Scientist: The target is a bacterial ester cyclase, possibly a single domain of it. Where does our antibody Fv sit?

Colleague: On a largely hydrophobic patch of loops and neighbouring helices. The structures and binding changes here are all computed, not measured.

Scientist: Here is the target: MTVETIERQAAIVTGPVITRRGASVGGGIMCLGVATMDPVEVMRRFVEQFQSEGKTEVAEELLADDFVDHCPMPGMGTDRNAVMQLFAMLRGAIPDLHVTIQRQFADGDRVATYKTFSGTHKGTFLGIPATGNSVNFDVIDIVRVTDGKMREHWNGVDSATLMQQLGVAG

And the starting Fv, numbered sequentially along each chain: VH: QVQLVQSGAEVKKPGESLKISCKGSGYSFTSYLVGWVRQKPGKGLEWVGIILPSKSIPRYSPSFQGLVTFSADKSSSTAYLQWSSLQASDTAIYYCARIVIKNFLRFMDVWGQGTTVTVSS VL: QSVLTQPPSASGTPGQRVTISCSGGSSDIGGKNVNWYQQLPATAPKLLIYNNNNRASGVSDRFSGSKSGTSASLAISGLQSVDEADYFCAASDNFEGATLFGGGTKLTVL

Modelled complex:
């Protein structure tokens, strides 16, 4: 185990971390609290803290400056700002939006997440006026994560179920 | 075959009320939004708004808010556009259209033939 | 209130290719899907293109659409006299659902 490996696994450091900067000897350096977060942990934080809880500062931390969405909402941009705009609009339409991870795993730097979006339709979405209906639909996405940052995104959305729940044919 | 059939032409005076209709057939009427579009003589197309027929919930363009009322009757598969007090500037052809939403794409795939409304003293 | 900008007229001769432009500000068209409608004389509009470049069912492959930034374009190849019509672009967003139409282009086949 290298010092680099230890640093990469210690993703978050809070408060006083006295022992993390201990003296080093040869190739053995004290554990420092700076590490690249595991790709699965990056995506767990993104889904739970941003998509579900609405903490925009988490999305700003985790989305790379060069982030690209390969499956953008039609007519929207493909960059990190488009992600922020999409979720602001989704929370306007579904203020109680909650996202539940059903399955999540990685193959190298690619993280697959199967998740369920739920809430109540209380604002306009796709021109559909607020119906008060419950929504509950599935999304599968793949995100490439390197150096603790989200770089590329692909997805599939069960849009037919969502449209039916909003009172229109999907 | 999917069809939207609108009520016939109307000639009215300023201040009169009017209700025009748009009847859908050949599809599940309550499963699609109905859009309304105005075309003044010699002019282009203007979005008036939409109605969700399953719940009779309208949404108006800001330019038409308070000027028109949408409604729908599920049992007759008919959407309505209504004025409480017509003005000469309301003279136009009014189209209804079926709005399709598929994979987050929205477009008006089937249009009614239009209702000509003429308002003059 | 912004209107998408189209040339008021266009013309071509049979067999030629004609392009009709549609432009607006970034808030009018940049983040929105562009549809194209054909209105033959004294008839209702008919959907030609949706989502920038997809042909509606039954529409000839002589019609094509594209979008780049704040501009969209309808191209008609192999121009025919039956193509003489008004053509309207329309932009819709994914959330507000408002539709913003272009002013229309009258196409004349010479």
């Amino acid at each position: 185990m290298t010092v680099e490996t230890i640093e990469r696994q210690a993703a978050i450091v809070t408060g006083p971390v006295i022992t993390r900067r201990g003296a080093s000897v040869g190739g053995g350096i004290m554990c420092l609290g700076v590490a690249t977060m595991d790709p699965v942990e990056v995506m767990r934080r993104f889904v739970e803290q941003f998509q579900s809880e609405g903490k925009t500062e988490v999305a700003e931390e985790l989305l790379a400056d060069d982030f690209v969405d390969h499956c953008p909402m039609p007519g929207m941009g493909t960059d990190r700002n488009a992600v922020m705009q999409l979720f602001a609009m989704l929370r306007g339409a579904i203020p109680d939006l909650h996202v539940t991870i059903q399955r999540q795993f990685a193959d190298g730097d690619r993280v697959a997440t199967y998740k369920t979006f739920s809430g109540t339709h209380k604002g306009t979405f796709l021109g559909i006026p607020a119906t008060g209906n419950s929504v509950n639909f599935d999304v599968i996405d793949i995100v490439r994560v390197t150096d603790g940052k989200m770089r590329e995104h692909w997805n599939g959305v069960d849009s037919a179920t969502l449209m039916q729940q909003l009172g229109v044919a999907g | 075959q999917v069809q939207l059939v609108q009520s016939g032409a109307e000639v009215k005076k300023p201040g009169e009320s009017l209700k025009i209709s748009c009847k859908g057939s050949g599809y599940s009427f309550t499963s699609y939004l109905v859009g309304w579009v105005r075309q003044k003589p010699g002019k282009g197309l203007e979005w008036v708004g939409i109605i969700l027929p399953s719940k009779s919930i309208p949404r108006y363009s800001p330019s038409f808010q308070g000027l028109v009322t949408f409604s729908a009757d599920k049992s007759s598969s008919t959407a309505y556009l209504q004025w409480s007090s017509l003005q000469a500037s309301d003279t136009a052809i009014y189209y209804c259209a079926r709005i399709v939403i598929k994979n987050f794409l929205r477009f008006m795939d089937v249009w009614g033939q239009g209702t000509t409304v003429t308002v003059s003293s | 209130q912004s209107v998408l900008t189209q040339p008021p007229s266009a013309s071509g001769t049979p067999g030629q290719r004609v392009t009709i432009s549609c432009s607006g500000g970034s808030s009018d068209i940049g983040g929105k899907n562009v549809n194209w409608y054909q209105q033959l004389p004294a008839t209702a509009p008919k959907l030609l293109i949706y989502n920038n470049n997809n042909r509606a069912s039954g529409v000839s492959d002589r019609f094509s659409g594209s979008k780049s930034g704040t501009s969209a374009s309808l191209a008609i190849s192999g121009l025919q006299s039956v193509d003489e019509a008004d053509y309207f672009c329309a932009a819709s967003d994914n959330f507000e659902g408002a539709t913003l139409f272009g002013g229309g282009t009258k196409l004349t086949v010479l």

The first trial swaps heavy-chain I101->E and light-chain N94->V. I101 rests against target L126, I128 and M163, while N94 hydrogen-bonds to the backbone of P74 and L126. Is the variant predicted to bind more strongly?

Colleague: No, far more weakly, with no reliable placement. A charge among hydrophobic side chains is probably costly, and valine lacks asparagine's polar group.

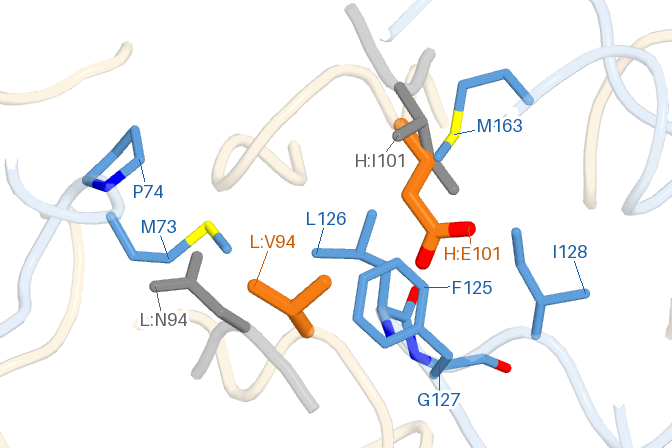
Heavy-chain I101->E and light-chain N94->V near target P74, L126 and I128, with old side chains gray, new ones orange and target residues blue. In every panel, a dashed line is a polar contact in that particular model; some don't hold up in repeat predictions, and the text doesn't count them.

Scientist: Next are heavy-chain R59->K and F104->A, with light-chain G97->E. R59 touches target T124, F104 nestles among M73, P74, F125, L126, V157, S159, L162 and M163, and G97 grazes L126 and G127. Could these boost affinity?

Colleague: No, predicted binding falls sharply, and the pose is uncertain. Emptying the phenylalanine's pocket is the likeliest cause, though no swap is isolated.

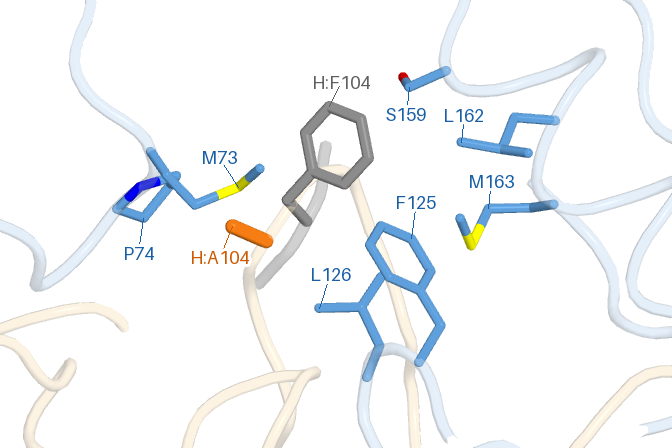
Heavy-chain F104->A among target M73, P74, L126 and L162.

Scientist: What do heavy-chain I57->L and R106->L, with light-chain N33->T, do to the complex? I57 meets target P129, R106 hydrogen-bonds to L126's backbone, and N33 touches P74 and bonds to G75's backbone.

Colleague: They strengthen it in the prediction, making this the working design. L57 adds target T131, L106 lies against L126, and T33 keeps P74. Nonpolar contact may outweigh the lost hydrogen bonds.

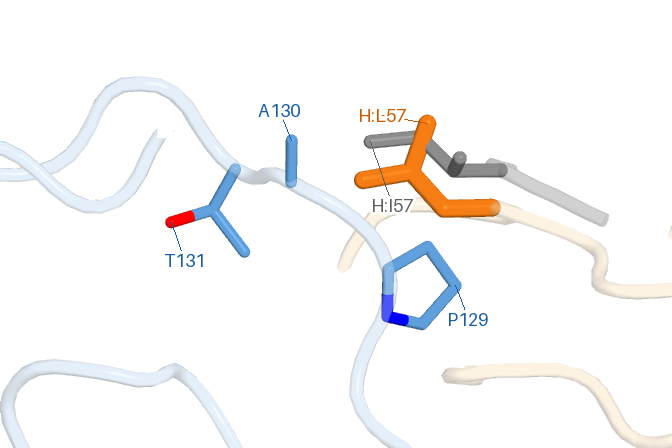
Heavy-chain I57->L beside target P129 and T131.

Scientist: I'm considering ordering heavy-chain L52->H and L106->F with light-chain N94->P. L52 skims target P129 and its surroundings, L106 contacts L126, and N94 now only brushes P74, L126 and G127. Better or worse?

Colleague: Predicted binding is far worse. H52 gains hydrogen bonds to the backbone of target L166 and G167, but F106 and P94 make only glancing contact, and light-chain F95 loses L90 and A93. Proline may distort that loop.

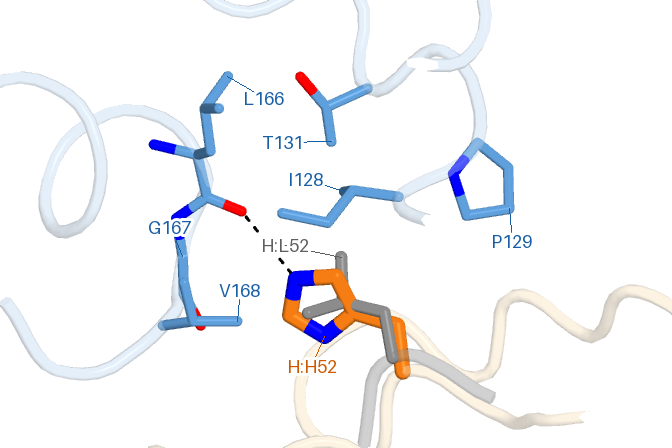
Heavy-chain L52->H near target L166, G167 and V168.

Scientist: Now heavy-chain S31->K with light-chain I29->M and K32->R. S31 hydrogen-bonds to target G170, I29 has no lasting contact, and K32 grazes G75. Is stronger binding predicted?

Colleague: Yes, and all three enter the working design. K31 bonds backbone to backbone with target A169, while the light-chain contacts are unchanged. Heavy-chain Y32, L33 and L52 gain contacts as others fade, so the cause is unclear.

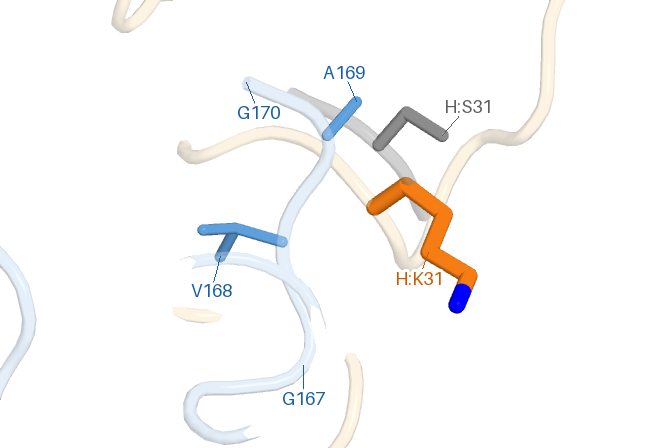
Heavy-chain S31->K beside target A169 and G170.

Scientist: Could light-chain G31->N and S92->T raise affinity? G31 shares a backbone hydrogen bond with target G75, and S92 has no steady partner.

Colleague: No, predicted binding stays level, so neither is kept. N31 bonds to target Q85 instead, perhaps an even trade, and T92 stays clear.

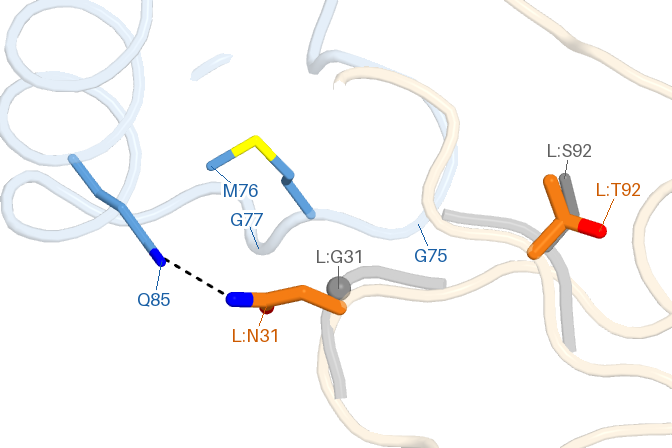
Light-chain G31->N and S92->T, shown with target G75 and Q85.

Scientist: What do heavy-chain L33->W, K55->A and F104->H do? L33 touches target G127, K55 hydrogen-bonds to T131 and N133, and F104 fills its pocket.

Colleague: They greatly weaken the modelled complex, leaving no dependable pose. Histidine may be too polar for the pocket, alanine cannot make lysine's bonds, and tryptophan may crowd the loop.

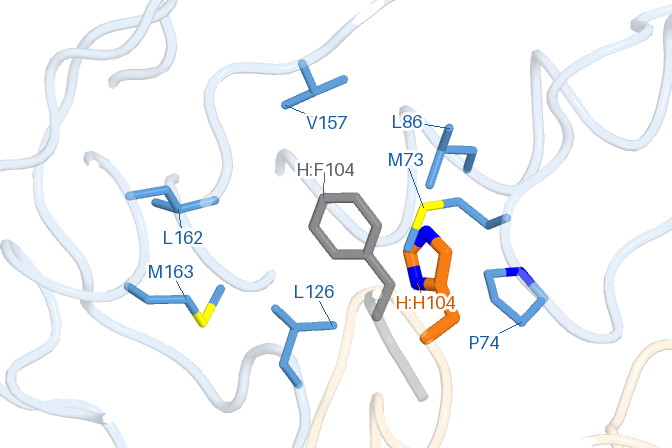
Heavy-chain F104->H among target M73, P74, L126 and V157.

Scientist: Would heavy-chain I50->L with L105->V be a better or worse order? I50 sits against target G127, and L105 against P74.

Colleague: Better, by prediction, and both join the working design. L50 moves onto target P129 while V105 retains P74, suggesting a closer fit with the same chemistry.

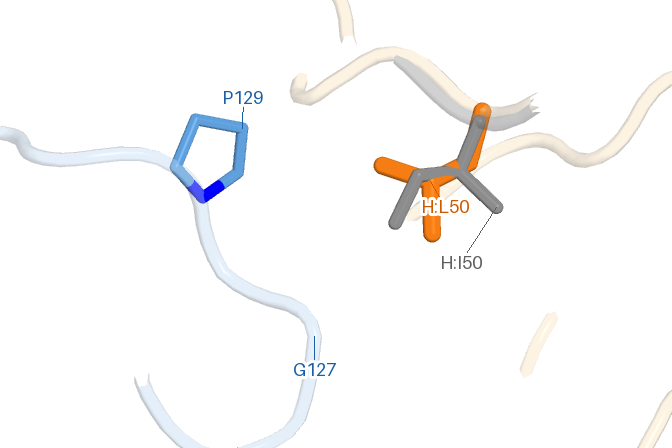
Heavy-chain I50->L beside target G127 and P129.

Scientist: Take heavy-chain L33->V and K55->Y with light-chain F95->Y. L33 covers target G127 and I128, and K55 bonds to T131 and N133. F95 lies against M89, L90, A93 and F125, with backbone bonds to L126 and G127. Is binding predicted to tighten?

Colleague: No, it appears weaker. V33 loses both its target partners, and Y55 keeps only the N133 hydrogen bond. Y95 retains its backbone bonds but leaves L90, A93 and F125 for M73, P74 and M76, perhaps to satisfy its hydroxyl.

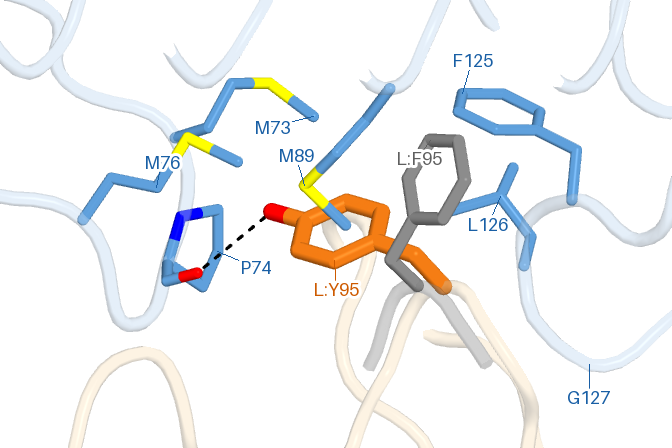
Light-chain F95->Y among target P74, M76, M89 and F125.

Scientist: Could heavy-chain I101->V with light-chain N94->K and F95->K help? I101 contacts target L126 and I128, N94 brushes the site, and F95 sits by M89 and F125.

Colleague: No, predicted binding drops steeply and the pose shifts. V101 and K94 have no stable contacts, and K95 merely grazes target Q9. Lysine probably cannot replace the ring on that hydrophobic surface.

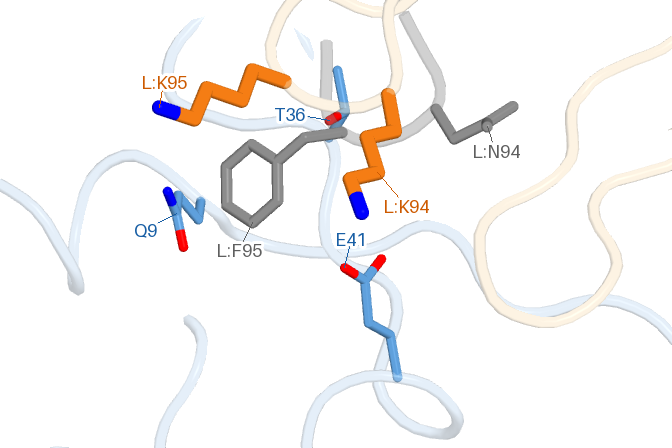
Light-chain F95->K and N94->K, with the old binder laid onto the new pose, near target Q9, T36 and E41.

Scientist: What do heavy-chain V105->I and light-chain T33->D do? Both current residues touch target P74.

Colleague: They weaken the predicted complex. I105 keeps target P74, but D33 nearly loses it. Light-chain N94 regains backbone bonds, yet F95 gives up L90 and A93. A carboxylate may suit proline's nonpolar ring poorly.

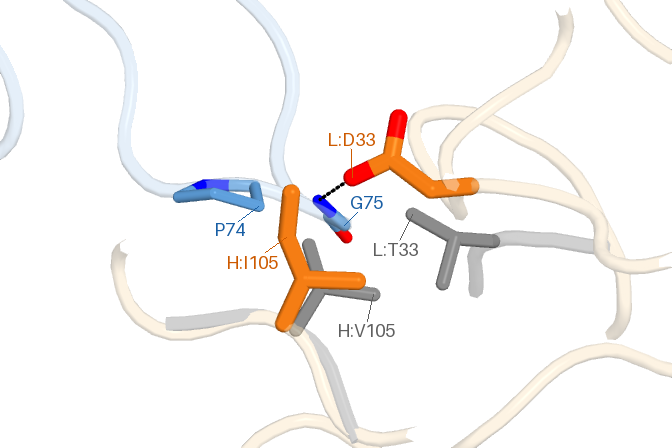
Light-chain T33->D and heavy-chain V105->I beside target P74 and G75.

Scientist: Another possible order is heavy-chain L33->Y, K55->T and L57->K. L33 contacts target G127 and I128, K55 bonds to T131 and N133, and L57 covers P129 and T131. Better or worse?

Colleague: Far worse in the prediction. Y33 and K57 add hydrogen bonds to the target backbone, but T55 loses contact, and heavy-chain L50, L52 and R59 all leave P129. The new bonds apparently cannot compensate.

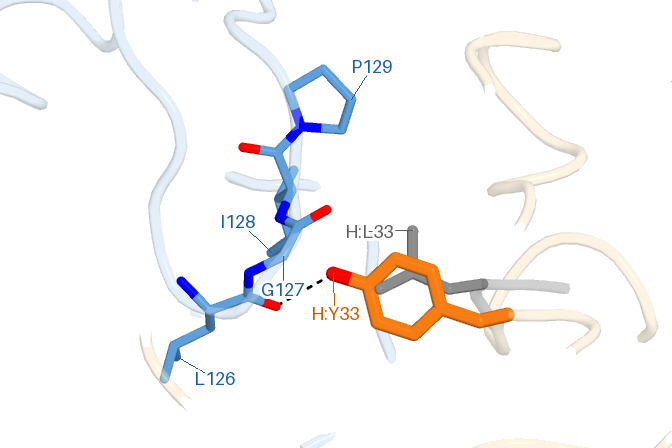
Heavy-chain L33->Y beside target L126, G127 and I128.

Scientist: Are heavy-chain L50->I and L106->E predicted to bind more strongly? L50 rests on target P129, and L106 on L126.

Colleague: No, more weakly. I50 returns to target G127, and E106 scarcely reaches L126. Both give up nonpolar contact, which plausibly explains it.

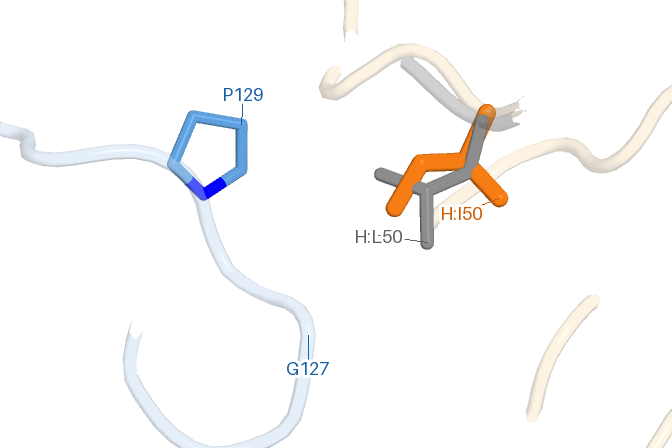
Heavy-chain L50->I beside target G127 and P129.

Scientist: Could heavy-chain K55->N, R59->M and I101->F boost affinity? K55 bonds to target T131 and N133, R59 bonds to T124 and touches P129, and I101 meets L126 and I128.

Colleague: No, predicted binding falls a long way. F101 adds target M163, but N55 and M59 lose the hydrogen bonds, while heavy-chain L52 and L106 slip off P129 and L126. The lost bonds or the bulkier ring could be responsible.

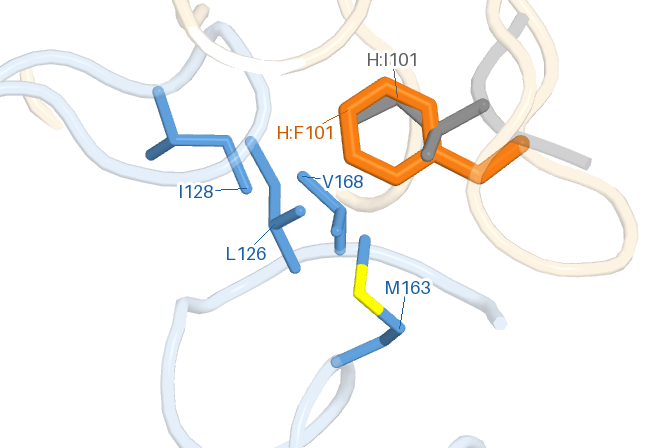
Heavy-chain I101->F among target L126, I128 and M163.

Scientist: Which design comes out best?

Colleague: The one carrying heavy-chain S31->K, I50->L, I57->L, L105->V and R106->L, with light-chain I29->M, K32->R and N33->T. It is predicted to bind far better than the start, with a confidently modelled interface: VH: QVQLVQSGAEVKKPGESLKISCKGSGYSFTKYLVGWVRQKPGKGLEWVGLILPSKSLPRYSPSFQGLVTFSADKSSSTAYLQWSSLQASDTAIYYCARIVIKNFVLFMDVWGQGTTVTVSS VL: QSVLTQPPSASGTPGQRVTISCSGGSSDMGGRTVNWYQQLPATAPKLLIYNNNNRASGVSDRFSGSKSGTSASLAISGLQSVDEADYFCAASDNFEGATLFGGGTKLTVL

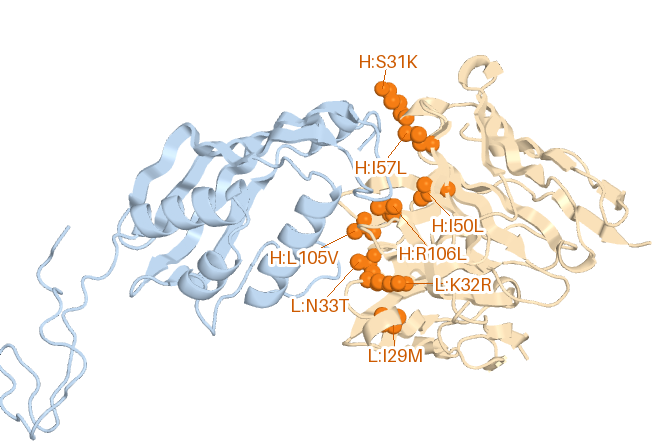
The whole final complex, with the target pale blue, the binder pale orange and side chains that differ from the start as orange spheres.

Scientist: So what does this target want?

Colleague: The predictions favor a hydrophobic grip on its T124 to T131 loop and around P74. That means phenylalanine at heavy-chain 104 and light-chain 95, and aliphatic side chains at heavy-chain 33, 50, 57, 101, 105 and 106. Light-chain T33 helps cover target P74, and heavy-chain K55 and R59 supply long polar side chains that bond to T131, N133 and T124.

They disfavor new charges against the nonpolar surface, replacing either phenylalanine, and trading packing for extra hydrogen bonds. Every variant altering heavy-chain K55 or I101, or light-chain N94, also fares worse. Since swaps always come in groups, these individual preferences remain inferences.